Designing a minibinder against N-alpha-acetyltransferase 40

A surface that mixes oily and charged side chains poses two chemical problems at once. A binder has to shield the nonpolar groups from water, and it has to offer partners to any polar groups it covers along the way. Our site, on N-alpha-acetyltransferase 40 from Sordariomycetes, is such a surface, and the binder is a protein of 93 residues. Every structure and outcome here reflects a computed view of the interface, and none is a laboratory measurement.

The target sequence is: MSLIRPTCMSDGDLEACYILVEETSGEDYRTSSLGWHPATKKKEMRSPDLRYILVKDSKDHIKGFTSFMPTFENHGPVVYCYEIHLKPELQGTGLGKKLMGYFTDVAENIPSVEKAMLTCFVSNKSALKFYEKLGFAKDDYSPRERKLRGGKVVIPDYVILSRQTTSKRVEASRAHEPGLR

The starting binder is: MSEDLEDWEEFFREPEIEFYENVEGKKLRFQLRRKGKNVEIRVFFIPGPVILLITFYYDEIKEELTLEVGGLKLSKEQLEKLKEKVEEVLRRQ

The predicted pose of the binder on its target:
């Protein structure tokens, strides 16, 4: 599997990936605070800092993909999973685990990267279990409930999950606890 | 990892300015990084289950009187604040 820049993808392949996002997550977007904005979404998917891994059938049709990006989160460099989607006929086949493996391998193979990260709806219990089995856990900087002025409590409907890179895990186990030195 | 990821190095450094705005009831995060004589602007909708990833350069918007990010329109005051933050980045030369 190779990483593909959006600028190296055909318009047809990008359109197929867009359609897959709408099929698998369009309703989630429409019911979210972000909404579903086709022109904006297509522009986002062409962002030059994204990298894609495509799953194609024998007829070269898109059946799934993942995309991810570099970012700086909570004082550290990370690789962030932006999208991961499979057509229904490929779900439950172990291919999702394989795609996530490629994503986490990218993070592991960049020496400066400290974590692989993603966002997940709390209501998506099956995805949460899937990520937990892959070694992801709630990130320390995931939003927590907040008490606002006037006593109102805001409870987040999403979590940020992360998995430290192997080199970062080894470094952390050899060092004193964070903040002690 | 590979040559295909060499242009990622700049995104792994800390942004020069990071700030937040509430736009149409949503919290957006802005990261500004100098790129030559230009400034790269990345905008995130981090509190949601979806990261809004929009990356653009200041030269693309410096003549604009309005700016829409992720379907959310910045107020004139918010756009002016963004432009002021960009100028601050450019002054740090």
């Amino acid at each position: 599997m190779s990483l593909i820049r959006p600028t190296c993808m055909s318009d047809g392949d990008l359109e197929a990936c867009y359609i897959l996002v709408e099929e698998t997550s369009g309703e989630d977007y429409r019911t979210s605070s972000l909404g579903w904005h086709p022109a904006t979404k297509k522009k986002e998917m062409r962002s030059p800092d994204l990298r894609y891994i495509l799953v194609k059938d024998s007829k070269d049709h898109i059946k799934g993909f993942t995309s991810f990006m570099p970012t700086f989160e909570n004082h550290g460099p990370v690789v962030y999973c932006y999208e991961i989607h499979l057509k229904p006929e490929l779900q439950g086949t172990g291919l999702g685990k394989k795609l996530m493996g490629y994503f986490t391998d990218v993070a592991e193979n960049i020496p400066s990267v400290e974590k692989a990260m993603l966002t997940c709806f709390v209501s998506n219990k099956s995805a949460l279990k899937f990520y937990e089995k892959l070694g992801f856990a709630k990130d320390d900087y995931s939003p927590r409930e907040r008490k606002l002025r006037g006593g109102k409590v805001v409870i987040p409907d999403y979590v940020i999950l992360s998995r430290q890179t192997t080199s970062k895990r080894v470094e952390a186990s050899r060092a004193h606890e964070p903040g002690l030195r | 990892m590979s040559e295909d990821l060499e242009d990622w190095e700049e995104f792994f450094r800390e942004p020069e300015i990071e700030f937040y705005e509430n736009v149409e009831g949503k919290k957006l995060r802005f990261q500004l990084r100098r790129k030559g004589k230009n400034v790269e602007i990345r905008v995130f909708f981090i509190p949601g289950p979806v990261i809004l990833l929009i990356t653009f350069y200041y030269d693309e918007i410096k003549e604009e009187l309005t700016l829409e990010v992720g379907g959310l329109k910045l107020s004139k005051e918010q756009l002016e604040k963004l432009k002021e933050k960009v100028e601050e980045v450019l002054r740090r030369q």

Initially, the binder's first helix lays Leu5, Trp8, Phe11 and Phe12 across a patch that includes target Pro70 and Ile110. Binder Asp7 pairs with target Arg5 and Arg51, while binder Arg29 and Arg42 reach from strands to target Glu73 and Asp49, respectively. A binder loop running from Phe45 to Leu53 meets target Leu34, Met69 and nearby tyrosines. Each candidate is made from the best design so far and compared with it.

The first candidate, Leu53Glu/Ile54Pro, is expected to enhance affinity. Binder Leu53 lay against target Met69, whereas Glu53 rests against target Lys43, plausibly a good neighbor for an acid, although no salt bridge appears. Binder position 54 has no lasting contact before or after, so proline may act on the loop's shape. We cannot separate the two substitutions, and both are carried forward.

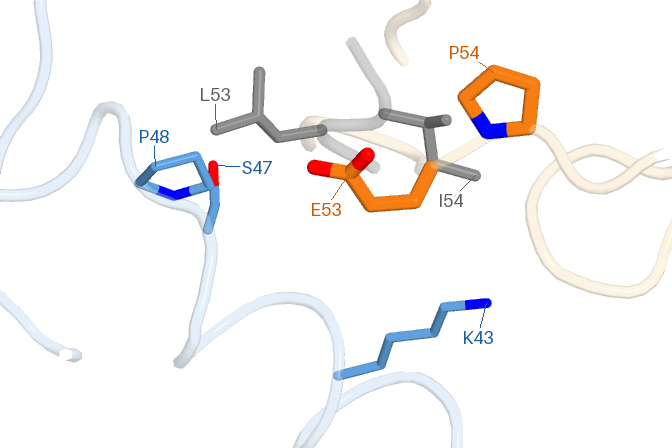
Leu53Glu/Ile54Pro with the old binder laid onto the new pose, showing old side chains in gray, new ones in orange, and target Lys43, Ser47 and Pro48 in blue. The close-ups each come from a single predicted structure, whose polar contacts are dashed; some don't hold up in repeat predictions, and the text doesn't count them.

Phe11Leu/Arg13Ile is expected to reduce affinity greatly. The binder's smaller leucine still meets target Asp49 and Pro70, and position 13 only grazes target Phe72 with either side chain. Elsewhere, binder Leu5 leaves target Arg51, and binder Arg42 loses its hydrogen bond to the target Pro70 backbone. These changes hardly explain so large a drop.

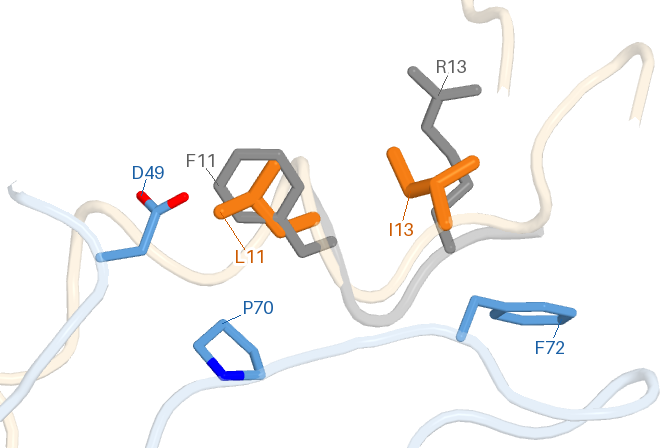
Phe11Leu/Arg13Ile beside target Asp49, Pro70 and Phe72.

With Arg13Ile/Ile46Lys, we again expect reduced affinity. Both binder positions stay at the fringe, 13 brushing target Phe72 and 46 brushing target Tyr158. Moving a positive charge from one loop to another creates no new ion pair, and the contacts offer no clear cause for the decline.

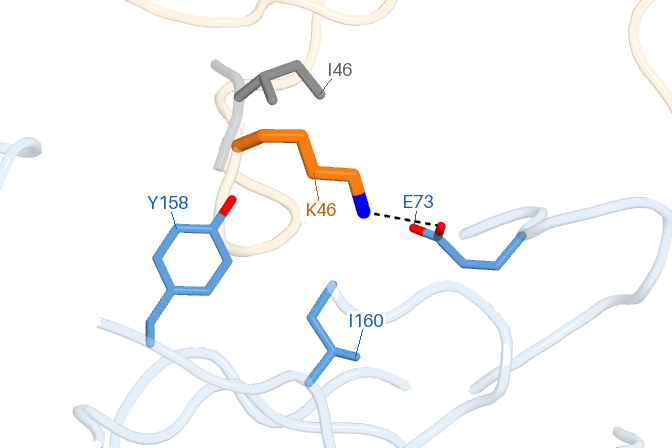
Ile46Lys near target Glu73, Tyr158 and Ile160.

The pair Phe44Tyr/Ile51His is expected to reduce affinity. Binder position 44 hardly reaches target Thr71 with or without the hydroxyl. Binder Ile51 lay against target Asp49 and Met69, and histidine trades that packing for a hydrogen bond to Asp49. The new bond may not repay the trade, especially as hydrogen bonds to target His75 and Pro70 also disappear.

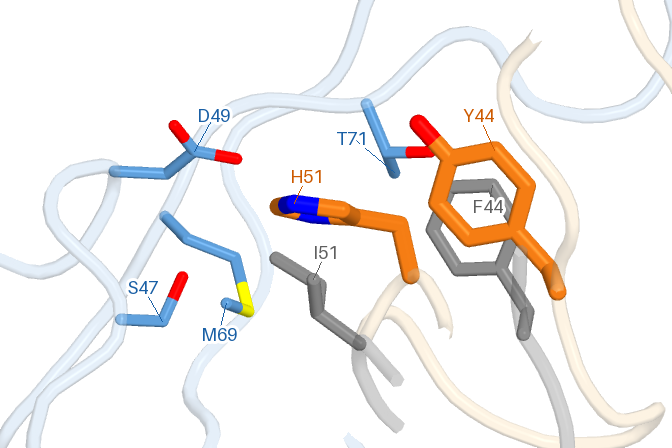
Phe44Tyr/Ile51His with target Ser47, Asp49, Met69 and Thr71.

For Phe12Met/Arg13Val/Ile51Phe, a large reduction in affinity is expected. Binder Met12 keeps the nonpolar partners of the ring it replaces, and Val13 stays peripheral. Binder Phe51, however, gives up target Asp49 and Met69 and merely skims Glu44 and Ser47, while binder Arg42 loses its salt bridge. The bulkier ring may fit the loop poorly, though any of the three substitutions could contribute.

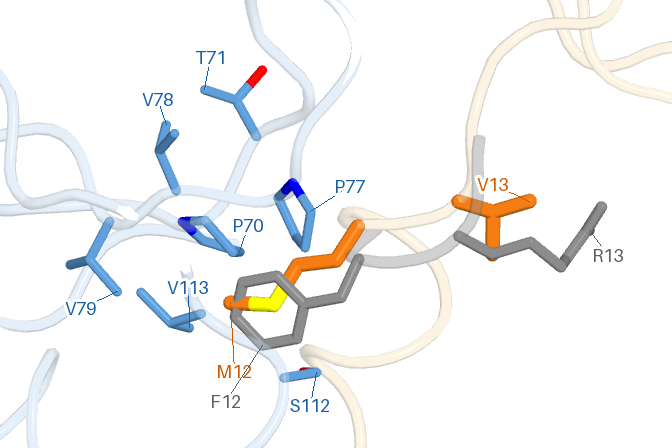
Phe12Met/Arg13Val among target residues including Pro70, Pro77, Val79 and Val113.

Arg13Leu/Glu14Trp is expected to reduce affinity sharply. Binder Glu14 had rested on target Phe72 and formed a hydrogen bond to His75. After the substitutions, the binder cannot be placed reliably, so we have no trustworthy new contacts to interpret. Exchanging a polar partner for a large indole is one possible cause.

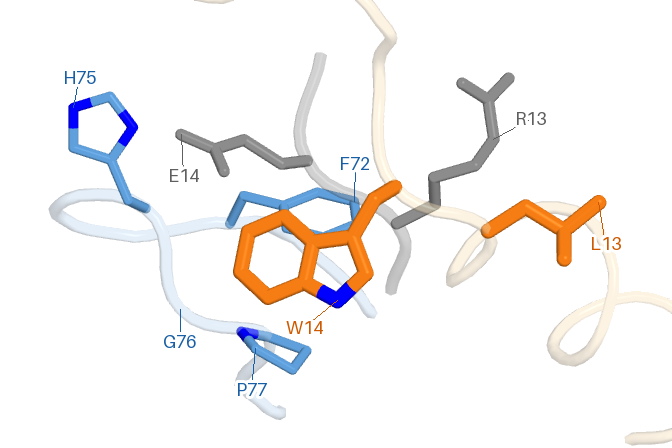
Arg13Leu/Glu14Trp near target Phe72, His75, Gly76 and Pro77.

Next, Phe11Ile/Glu53Gln is expected to reduce affinity by a wide margin. Binder Ile11 keeps target Pro70 but no longer reaches Asp49, and neutral Gln53 lets go of target Lys43. Binder Asp4 and Leu5 also lose contacts. Isoleucine branches close to the backbone and may sit awkwardly in this helix, but the lost charge could matter too.

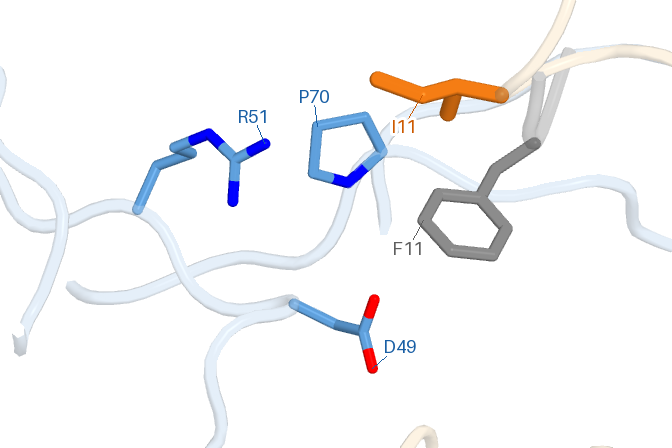
Phe11Ile with target Asp49, Arg51 and Pro70.

Phe11Leu/Arg13Ile/Ile51Pro is expected to enhance affinity. We have seen the first two substitutions fare very poorly on the same parent, so the reversal traces to Pro51 in this combination. Binder Leu11 retains target Asp49 and Pro70, Ile13 remains marginal, and Pro51 itself only brushes target Met69. Yet binder Pro49 gains target Tyr82, and binder Phe12 gains target Val79. Because proline restricts backbone rotation, we can infer that it helps by positioning other residues. All three substitutions join the best design so far.

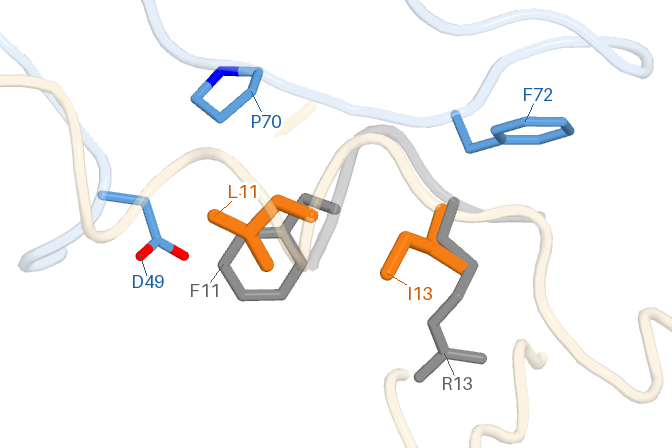
Phe11Leu/Arg13Ile in this candidate, with target Asp49, Pro70 and Phe72.

With Asp4His/Glu18Leu/Glu53Tyr, expected affinity is greatly reduced. Binder position 4 loses its backbone hydrogen bonds to target Arg5 and Arg51, and position 18 loses a faint contact with target Phe72. Binder Tyr53 finds target Pro48 and Asp49, but the whole binder shifts, breaking the salt bridge from its Asp7 to target Arg51. Removing three acids together may upset the charge pattern that orients it.

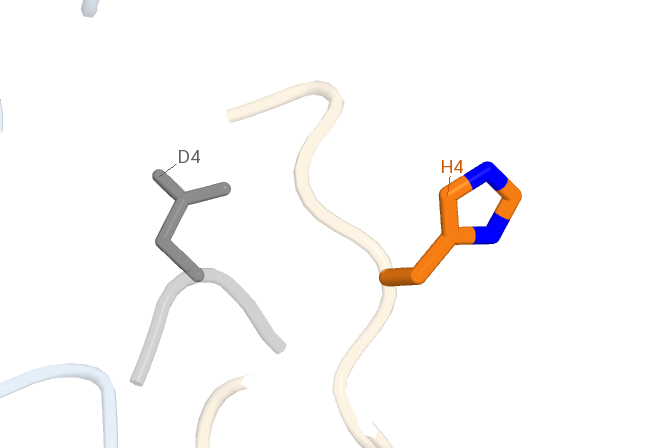
Asp4His with the old binder laid onto the new pose and no target residue close enough to draw.

Glu9Lys/Gln31Arg is expected to enhance affinity. Binder Gln31 offered a hydrogen bond to the backbone of target Phe72. Arginine keeps it, adds another to target Thr71, and forms a salt bridge with target Glu73, as suits a long, positive side chain rich in donors. Binder Asp4 also switches from backbone hydrogen bonds to salt bridges with target Arg5 and Arg51. Binder position 9 has no steady partner either way, which makes Arg31 the likelier contributor without proving it. Both substitutions are kept.

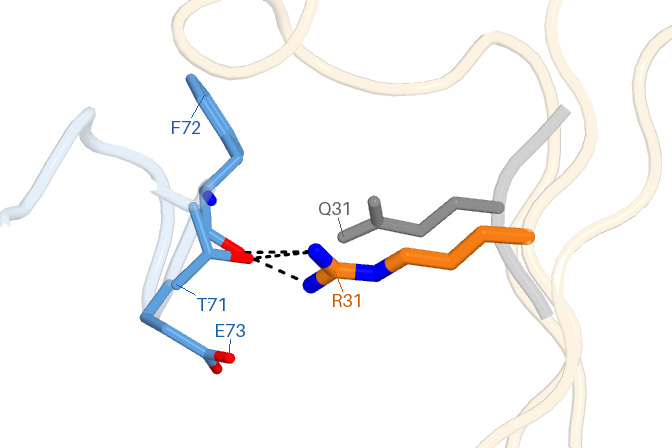
Gln31Arg beside target Thr71, Phe72 and Glu73.

For Trp8Ile/Ile46Ala/Pro49Phe, we expect a steep reduction in affinity. Binder Trp8 had covered target Arg51 and Pro70 while bonding to the Asp49 backbone, a combination that isoleucine's side chain cannot supply. Binder Pro49 had nestled among target Met69, Thr71, Tyr80 and Tyr82, whereas Ile46 was peripheral. No reliable arrangement of the complex emerges, perhaps because two anchors change at once.

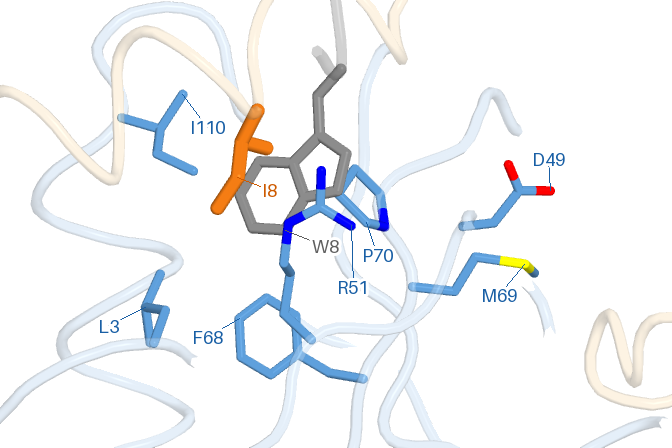
Trp8Ile among target residues including Asp49, Arg51, Phe68 and Pro70.

Leu11His/Phe12Leu/Arg31Met is expected to reduce affinity. Binder His11 adds a hydrogen bond to target Asp49, but binder Arg42 loses its salt bridge to that acid. The binder's Leu12 falls short of target Ile110, and its Met31 cannot reproduce arginine's bonds to target Thr71, Phe72 and Glu73. The losses apparently outweigh the gain.

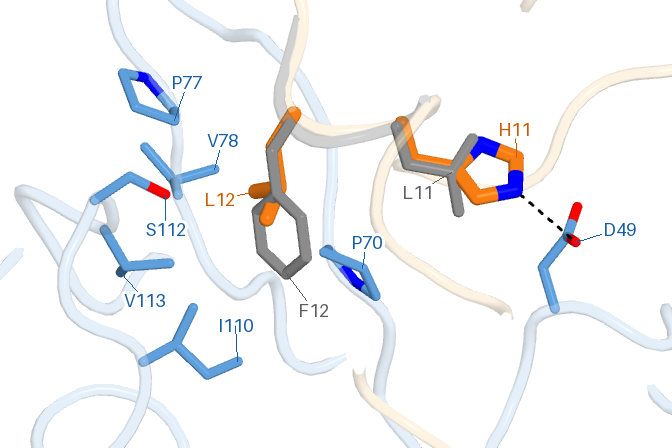
Leu11His/Phe12Leu with target residues including Asp49, Pro70, Pro77 and Ile110.

The candidate Asp4Ser/Glu14Tyr/Val50Pro is expected to reduce affinity severely. Locally, two substitutions look harmless: binder Tyr14 engages target Phe72 and His75, and binder Pro50 keeps valine's partners while adding target Ser47. Binder Ser4, however, abandons target Arg5 and Arg51, and binder Asp7 and Trp8 lose polar bonds too. A loosened helix is a reasonable explanation.

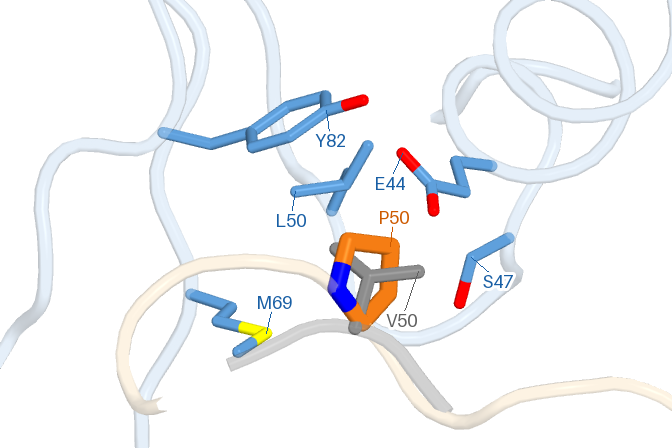
Val50Pro with target Glu44, Ser47, Leu50, Met69 and Tyr82.

With Leu11Phe/Asn38Glu, a reduction in affinity is expected. The restored binder ring adds target Met69 to its partners, while position 38 stays out of steady contact. The salt bridge from binder Arg42 to target Asp49 disappears, which may cost more than the extra packing provides.

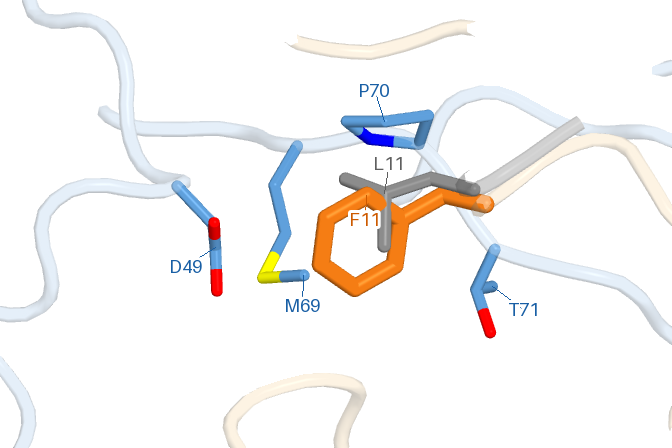
Leu11Phe beside target Asp49, Met69, Pro70 and Thr71.

Glu6Pro/Ile13Lys is expected to reduce affinity. Binder position 6 has no lasting partner before or after, and position 13 still just grazes target Phe72, so contacts do not explain the result. Proline lacks the backbone hydrogen that helical bonding uses, and here it may disturb the first helix.

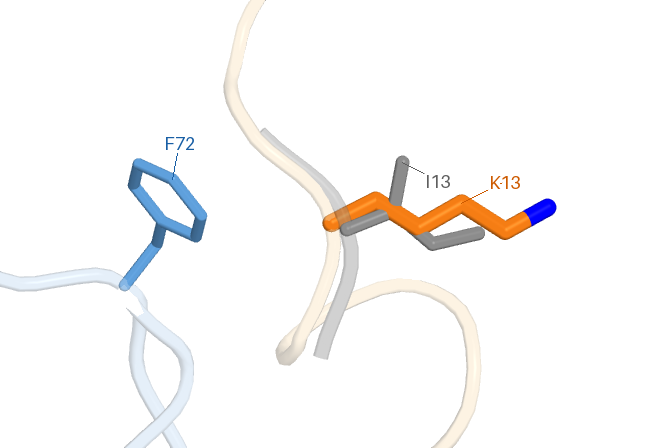
Ile13Lys near target Phe72.

For Leu5Phe/Leu11Pro, the expectation is reduced affinity. Binder position 5 moves from target Ile110 to Leu3 and Val106. Binder Pro11 keeps target Pro70 and gains a backbone hydrogen bond with Phe72, but loses Asp49. Meanwhile binder Asp4 loses its salt bridges, and binder Asp7 approaches the like charge of target Asp49. Together these changes suggest a distorted or displaced helix.

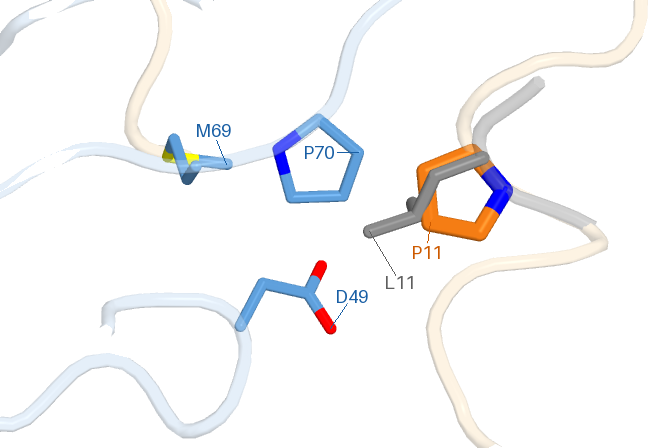
Leu11Pro with target Asp49, Met69 and Pro70.

Leu5Ala/Pro47Asn is expected to reduce affinity greatly. Binder Ala5 no longer reaches target Ile110. Binder Asn47 still meets target Leu34 and Tyr158, but a backbone hydrogen bond replaces the packing against Thr119. Less buried nonpolar surface and a floppier loop could both contribute.

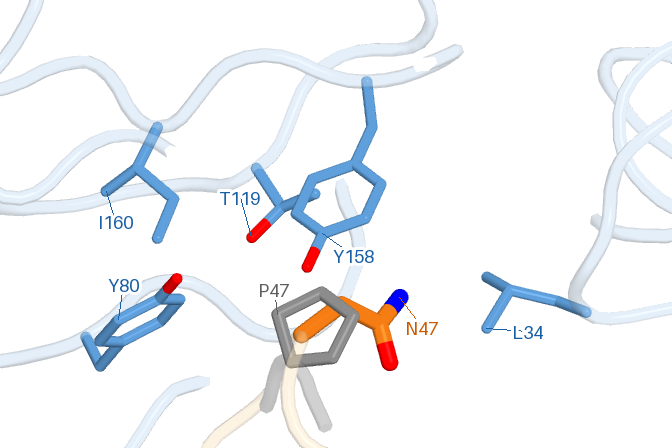
Pro47Asn among target Leu34, Tyr80, Thr119, Tyr158 and Ile160.

The best design overall carries Glu9Lys/Phe11Leu/Arg13Ile/Gln31Arg/Ile51Pro/Leu53Glu/Ile54Pro. Together these substitutions are expected to enhance affinity greatly over the start, and the interface is predicted with confidence.

Its sequence is: MSEDLEDWKELFIEPEIEFYENVEGKKLRFRLRRKGKNVEIRVFFIPGPVPLEPTFYYDEIKEELTLEVGGLKLSKEQLEKLKEKVEEVLRRQ

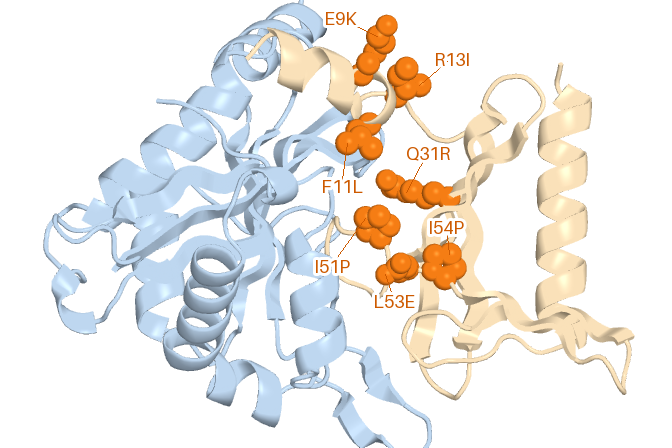
The whole final complex, with the target pale blue, the binder pale orange, and side chains that differ from the start as orange spheres.

What does this target want from a binder? The predictions favor an intact helix with a nonpolar face and an acidic end. Binder Leu5, Trp8, Leu11 and Phe12 cover the patch around target Pro70 and Ile110, with Trp8 also supplying a hydrogen bond, while binder Asp4 and Asp7 pair with target Arg5 and Arg51. On the binder's strands, they favor arginines: 29 and 31 for target Glu73, and 42 for target Asp49. Binder Glu14 and Pro15 rest against target Phe72.

In the long binder loop, the favored side chains are mostly compact and nonpolar. Pro47, Pro49 and Val50 fit against the target's tyrosines, and Pro51 appears to support them through backbone shape. The predictions disfavor candidates that put proline in the first helix, remove the acid at binder position 4, shrink the side chains at 5, 8 or 12, or put aromatic rings at 14, 49 or 51. Because those substitutions all came with others, each is a caution drawn from combinations and may behave differently alone.